The target was an RCK N-terminal domain-containing protein from Bacteroidota, with this sequence: MQYNLTVAILGAGSEVGQLIAQKIALKYPLLLMDNSEEKLNQVKELVVKNHPTAQVEMVVCSKDASWEGDIIIIAADQIGEQEAIATKINEVTTCKTVIQIKQASSDTVTLQNILPYSKFISVDWAITAAIVEGNDESSLSITGEIVQLCGLKPIFKKSLI

The starting design was an 85-residue minibinder: SSDLTPEELLELMQEFMEKFGYTNLEEVVALARKLVRGEYEGDPNPEPHAYLIEFVEEYYNGDYEEFFIDLNRLAREEARLSRRQ

This is the structural model for those sequences.
């Protein structure tokens, strides 16, 4: 089976979610999910306009996107929305890479406790750098590549748990 | 790590499903999820769990995570093929 890894972006309508989608669309097939159908259509249109050969699909719910995806990125703007997403995808992300995008506002909440069976990575997304924290070496490497494609310097930190 | 191809794994899982009366790979994935999470205690029918444990020991050298990842990917691909038919 020679299958490219598929990336699901949950909350793709957020500023960081849109950036990630645009920067990785040529490397990975994308599954885009957002609660705003309007924002989702806009993100897909822009990605396809800039990258006509990209494989981009819109998916209506986070559970379906997470089942179909190999790498799951939680990029929703609001922590409450991220927590709701994490709860919905818990079962289908067992043993999968799940990347939480923690944006620079004083968000200290990690989703690790909601997703104890995933290969969980948290990313502290700043202006020029991103702190990439987790335990799984291959998940750290893939996340670092994604962060780098988005124009940020990855700084790796091994999680204590 | 396992030497099984996706086709070989599918054949073996179809044999497992036939033996224990499962109708789709998603049911086997649910069972394997319990194994990788350590949530198999108290299951009223322990025979399918015991079979899968022996299967993982034989074909995956006891690597339950590798087995689950392979099985989950197989089930996803089979579901995709069914939808395209």
């Amino acid at each position: 089976m020679q299958y490219n890894l598929t990336v699901a972006i949950l909350g793709a309508g957020s500023e960081v979610g849109q950036l990630i989608a645009q920067k990785i669309a040529l490397k990975y097939p994308l599954l885009l999910m957002d609660n705003s159908e309007e924002k989702l259509n806009q993100v897909k249109e822009l990605v396809v306009k800039n990258h006509p050969t990209a494989q981009v699909e819109m998916v209506v719910c986070s559970k379906d996107a997470s089942w179909e995806g190999d790498i799951i990125i939680i990029a929703a703007d609001q922590i409450g929305e991220q927590e709701a997403i994490a709860t919905k995808i818990n079962e289908v992300t067992t043993c999968k890479t799940v990347i939480q995008i923690k944006q620079a506002s004083s968000d200290t909440v990690t989703l690790q406790n909601i997703l104890p069976y995933s290969k969980f990575i948290s990313v502290d997304w700043a202006i020029t750098a991103a702190i990439v924290e987790g335990n799984d070496e291959s998940s750290l490497s893939i996340t670092g590549e994604i962060v780098q494609l988005c124009g940020l310097k990855p700084i790796f930190k091994k999680s204590l748990i | 790590s396992s030497d099984l191809t996706p086709e070989e794994l599918l054949e073996l899982m179809q044999e497992f499903m036939e033996k224990f009366g499962y109708t789709n790979l998603e049911e086997v994935v649910a069972l394997a999820r319990k194994l990788v999470r350590g949530e198999y205690e108290g299951d009223p029918n322990p025979e399918p769990h015991a079979y899968l444990i022996e299967f993982v020991e034989e074909y995956y050298n006891g690597d339950y995570e590798e087995f689950f990842i392979d099985l989950n990917r197989l089930a996803r691909e089979e579901a995709r093929l069914s939808r395209r038919q």

The site on the target took in helical residues Trp67, Glu68, Asn90 and Glu91, strand residue Lys119, and loop residues Met1, Tyr3, Gly69, Asp70, Thr94, Cys95, Lys96 and Tyr117. The binder faced it mainly with helices 2 and 4. Nothing was measured in a lab: the structures were predicted, and each effect was judged from the modelled interface. Every trial was compared with the best design so far, which we'll call the parent.

We began on binder helix 4 with I69R, replacing an isoleucine that packed against the target's Cys95. The edit was computed to be unfavorable. Arg69 lay near the target's Lys119, and although new contacts appeared with target Met1, Tyr3 and Trp67, trading a nonpolar contact for two neighboring positive charges probably cost more.

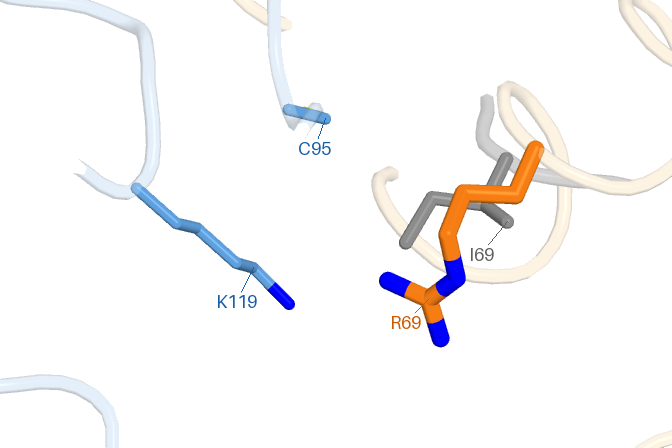
I69R beside target Cys95 and Lys119, with the old side chain in gray, the new one in orange and target residues in blue. In every panel, a dashed line is a polar contact in that particular model; only those that persist from model to model count as bonds in the text.

Over on helix 1, P6V changed a proline that only grazed the target's Met1. Predicted binding was essentially unchanged. Valine packed against both Met1 and Tyr3 of the target, so extra contact alone was evidently not enough, and the parent stayed.

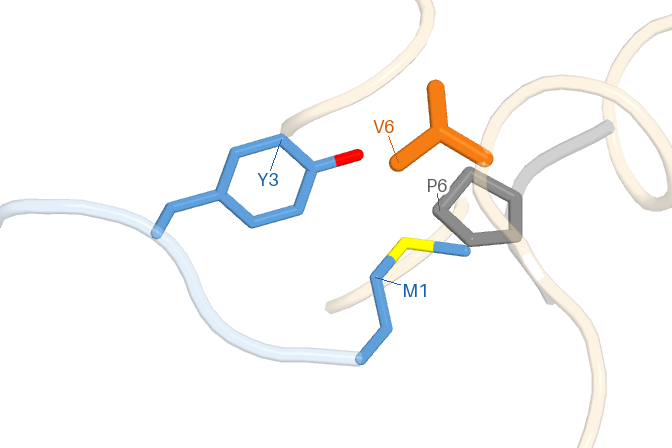
P6V with target Met1 and Tyr3.

E39Y took us to a binder loop, where the glutamate brushed the target's Tyr117. The variant underperformed in silico. The new tyrosine found no lasting partner, while binder Tyr40 settled against target Cys95 and Tyr117, and binder Leu9 against Met1. These contacts don't explain the decline.

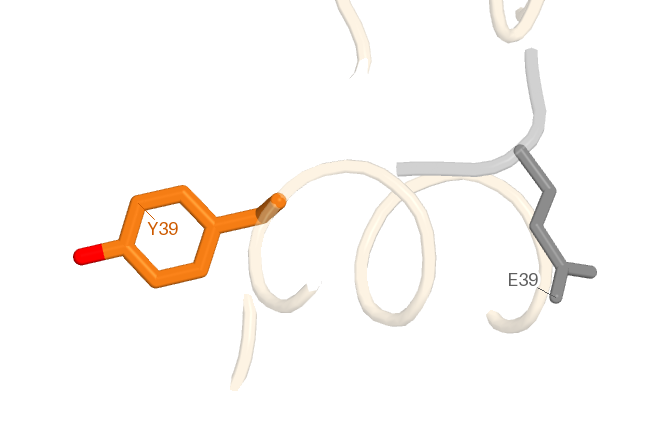
E39Y, with the old binder laid onto the new pose and no target residue near enough to draw.

On helix 2, we came to R33Y. The binder's Arg33 hydrogen-bonded to the backbone of target Glu91 and rested on Thr94. With tyrosine there, the design was far less likely to bind, by the model, and could not be placed reliably on the target. A large, rigid ring may have been unable to fit while keeping that backbone bond.

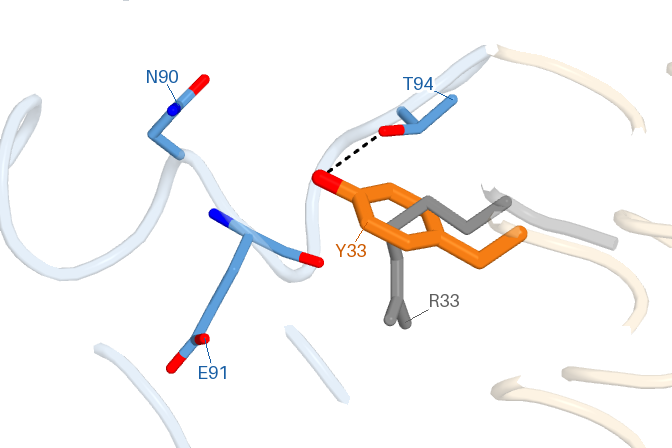
R33Y with target Asn90, Glu91 and Thr94.

E65R and R73I came together on helix 4. Binder Glu65 had touched target Cys95 and formed a salt bridge with Lys119, and binder Arg73 had formed one with target Asp70. The modelled interface deteriorated. Arg65 kept the Cys95 contact and bonded to the backbone of target Tyr117, but Ile73 had no stable partner. Binder Arg37 and Arg76 also lost their bonds to the backbones of target Asn90 and Gly69, respectively. Giving up both salt bridges was a plausible cause, though neither edit could be blamed alone.

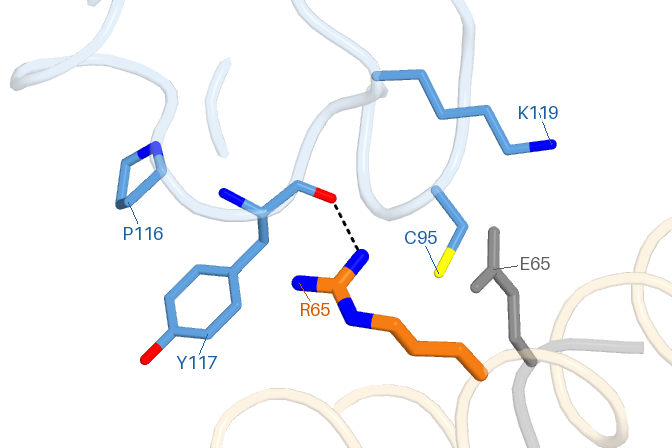
E65R with target Cys95, Pro116, Tyr117 and Lys119.

F67L altered a helix 4 phenylalanine that had no consistent contact with the target. The result was a poorer predicted binder, whose position on the target was uncertain. Interface contacts offered no explanation, but the ring may have supported the binder's own fold.

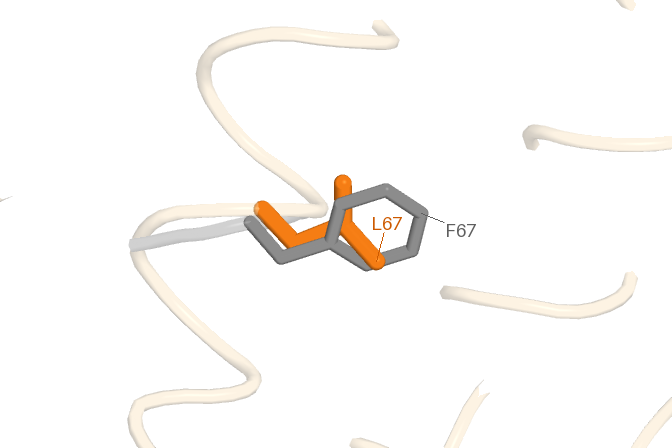
F67L, with no target residue close enough to draw.

R73F returned to the binder arginine that paired with the target's Asp70. In silico, it performed about as well as the parent and was not kept. Phenylalanine packed against target Tyr3, while the salt bridge disappeared, as did the bond from binder Arg76 to the backbone of target Gly69. The aromatic contact seems to have roughly offset those losses.

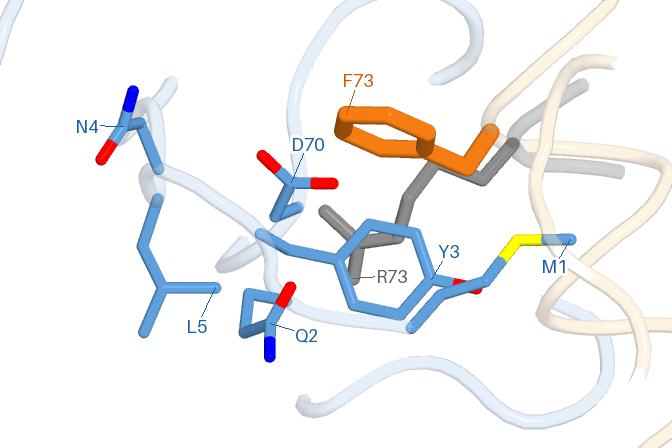
R73F with target Met1, Gln2, Tyr3, Asn4, Leu5 and Asp70.

R73H replaced the same arginine, with its salt bridge to target Asp70, by histidine. The modelled interface improved greatly, and this design became the parent. His73 both packed on target Tyr3 and hydrogen-bonded to target Asp70. Around it, the binder's own Asp70 bonded to Tyr3 and joined binder Leu9 against target Met1, although binder Ile69 left Cys95. Arginine had supplied a polar partner and phenylalanine a ring, and histidine probably succeeded by supplying both.

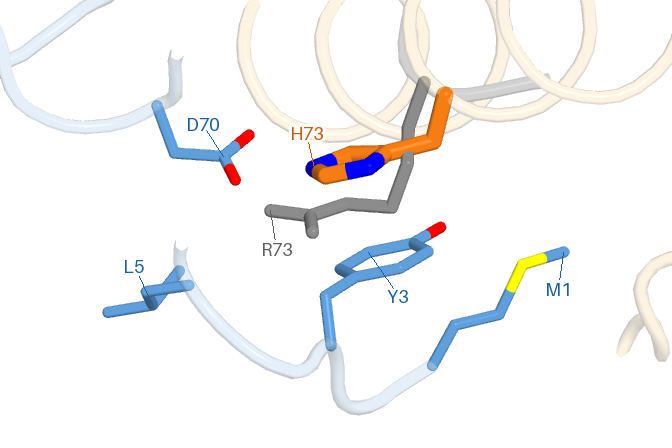
R73H with target Met1, Tyr3, Leu5 and Asp70.

In helix 3, Y60L replaced a tyrosine that made only glancing contact with the target's Met1. It was computed to be strongly unfavorable, and no trustworthy arrangement of the complex emerged. So faint a contact hardly accounted for this, and the tyrosine may instead have helped hold the binder's helices in place.

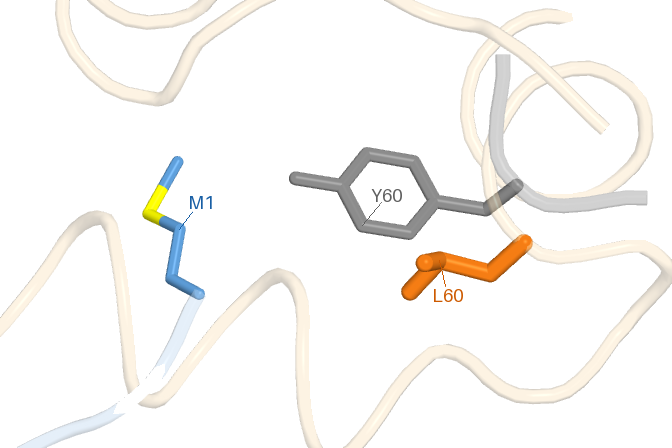
Y60L with target Met1, the variant laid onto the earlier design's pose.

Back on helix 4, D70Y changed the binder aspartate that lay against target Met1 and hydrogen-bonded to Tyr3. This made a much poorer predicted binder. Tyr70 held no steady contact, binder Pro6 and Leu9 came away from Met1, and His73 lost its bond to the target's Asp70. The bulky ring apparently disrupted a whole cluster of interactions that the short aspartate had allowed.

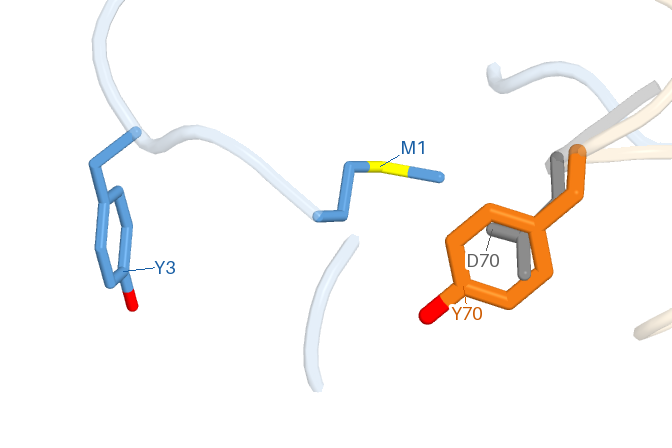
D70Y with target Met1 and Tyr3.

R37K and F68W were tried as a pair. On helix 2, Arg37 had hydrogen-bonded to target Asn90, including its backbone, and to Thr94, while leaning on Tyr117. On helix 4, Phe68 had covered target Thr94 and Cys95. The pair underperformed badly in silico, leaving the binding geometry unresolved. Lysine cannot reproduce arginine's spread of hydrogen bonds, and tryptophan needs more room than phenylalanine, so either edit, or both, could have been responsible.

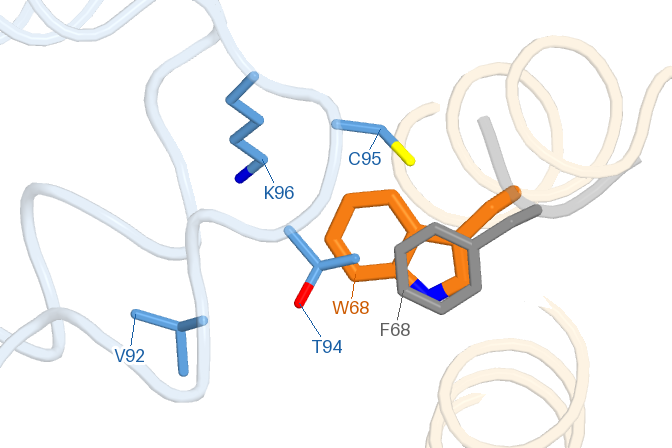
F68W with target Val92, Thr94, Cys95 and Lys96.

P6K revisited helix 1, where the proline now packed against the target's Met1. By the model, this variant was more likely to bind, and it was carried forward as the parent. Yet lysine scarcely reached Met1, so the contacts did not explain the gain. Nor was removing proline an obvious answer, since valine had made no difference in the earlier parent.

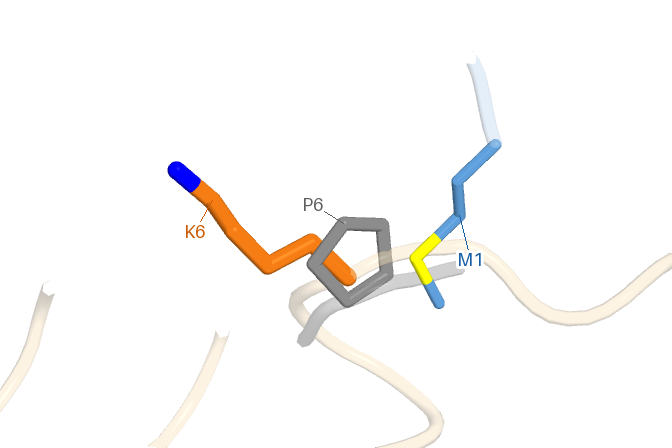
P6K with target Met1.

R76V concerned a well-connected helix 4 arginine. It bonded to the backbones of target Trp67, Glu68 and Gly69, packed on the first two, and formed a salt bridge with target Asp70, despite the positive Lys96 nearby. The modelled interface deteriorated sharply, and the binder had no dependable placement. Short, nonpolar valine presumably lacked both the reach and the hydrogen-bond donors to engage this stretch.

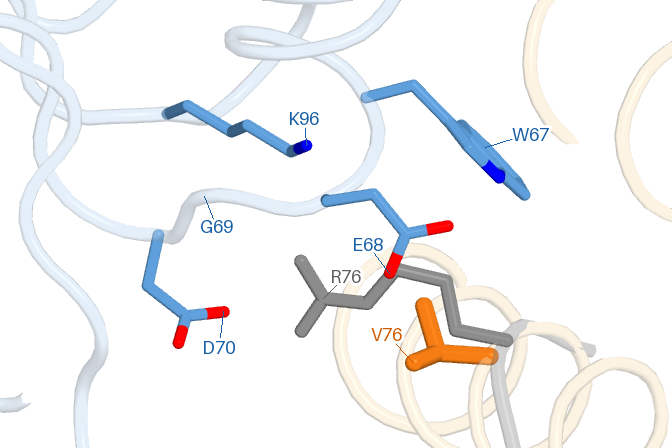
R76V with target Trp67, Glu68, Gly69, Asp70 and Lys96, the variant laid onto the earlier design's pose.

R33H was combined with N72V. In this parent, Arg33 packed on target Glu91 and Thr94, holding Glu91 through both a backbone bond and a salt bridge, while Asn72 on helix 4 touched target Trp67. Together the edits were computed to be about neutral, and the parent stayed. His33 gave up the salt bridge but kept the backbone bond and added a hydrogen bond to Thr94, and Val72 still touched Trp67. Considering the tyrosine result, the backbone bond may have mattered more than the charge, although the second edit left that uncertain.

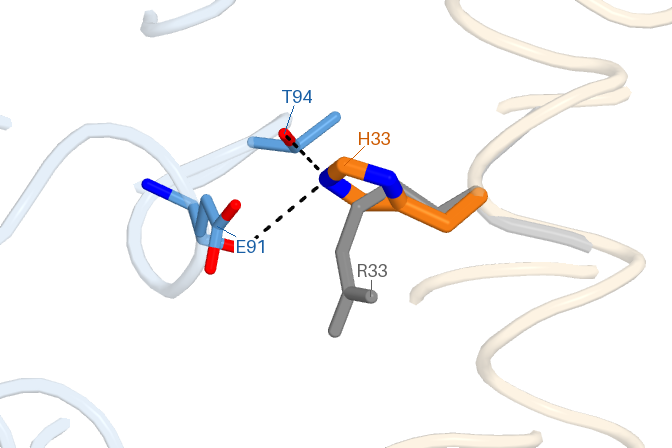
R33H with target Glu91 and Thr94.

E26K on helix 2 and A79E on helix 4 changed two binder residues with no regular target contact. The variant outperformed the parent in silico and took its place. Lys26 packed against target Trp67, and Glu79 hydrogen-bonded to it, despite sitting near the negative target Glu68. Binder Arg76 lost its bond to the Gly69 backbone. Engaging the tryptophan from two helices probably outweighed these costs, but the credit could not be divided between the edits.

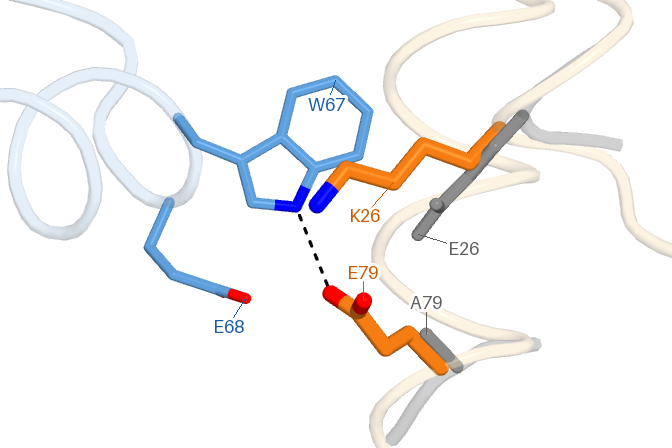
A79E and E26K with target Trp67 and Glu68.

The best design overall carried R73H, P6K, E26K and A79E. It was a far better predicted binder than the start, with a confidently modelled interface, and this was its sequence: SSDLTKEELLELMQEFMEKFGYTNLKEVVALARKLVRGEYEGDPNPEPHAYLIEFVEEYYNGDYEEFFIDLNHLAREEERLSRRQ

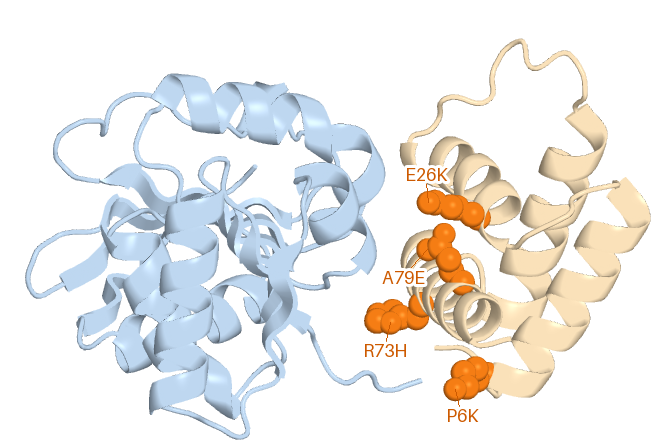
The whole final complex, with the target in pale blue, the binder in pale orange and side chains that differ from the start as orange spheres.

So what did this target want? The predictions favored a binder that engaged three patches. At the target's N-terminus, they favored a hydrogen-bonding ring, His73, reaching target Tyr3 and Asp70, supported by a short polar Asp70 and a nonpolar Leu9 on the binder. Lysine was preferred at binder position 6, for unclear reasons. Around target Trp67 and Glu68, they favored the long, positive Arg76, with Lys26 and Glu79 together flanking the tryptophan and binder Arg80 pairing with Glu68.

Around target Asn90 to Cys95, the favored designs kept hydrogen-bond donors at binder positions 33 and 37, nonpolar Val36 and Phe68 against Cys95, and an acidic Glu65 facing target Lys119, though several of these were never tested alone. The predictions argued against tyrosine at binder positions 33, 39 and 70, against a positive charge at 69 near Lys119, and against shortening Arg76. They also favored keeping the binder's aromatic Tyr60 and Phe67, even though these made little or no contact with the target.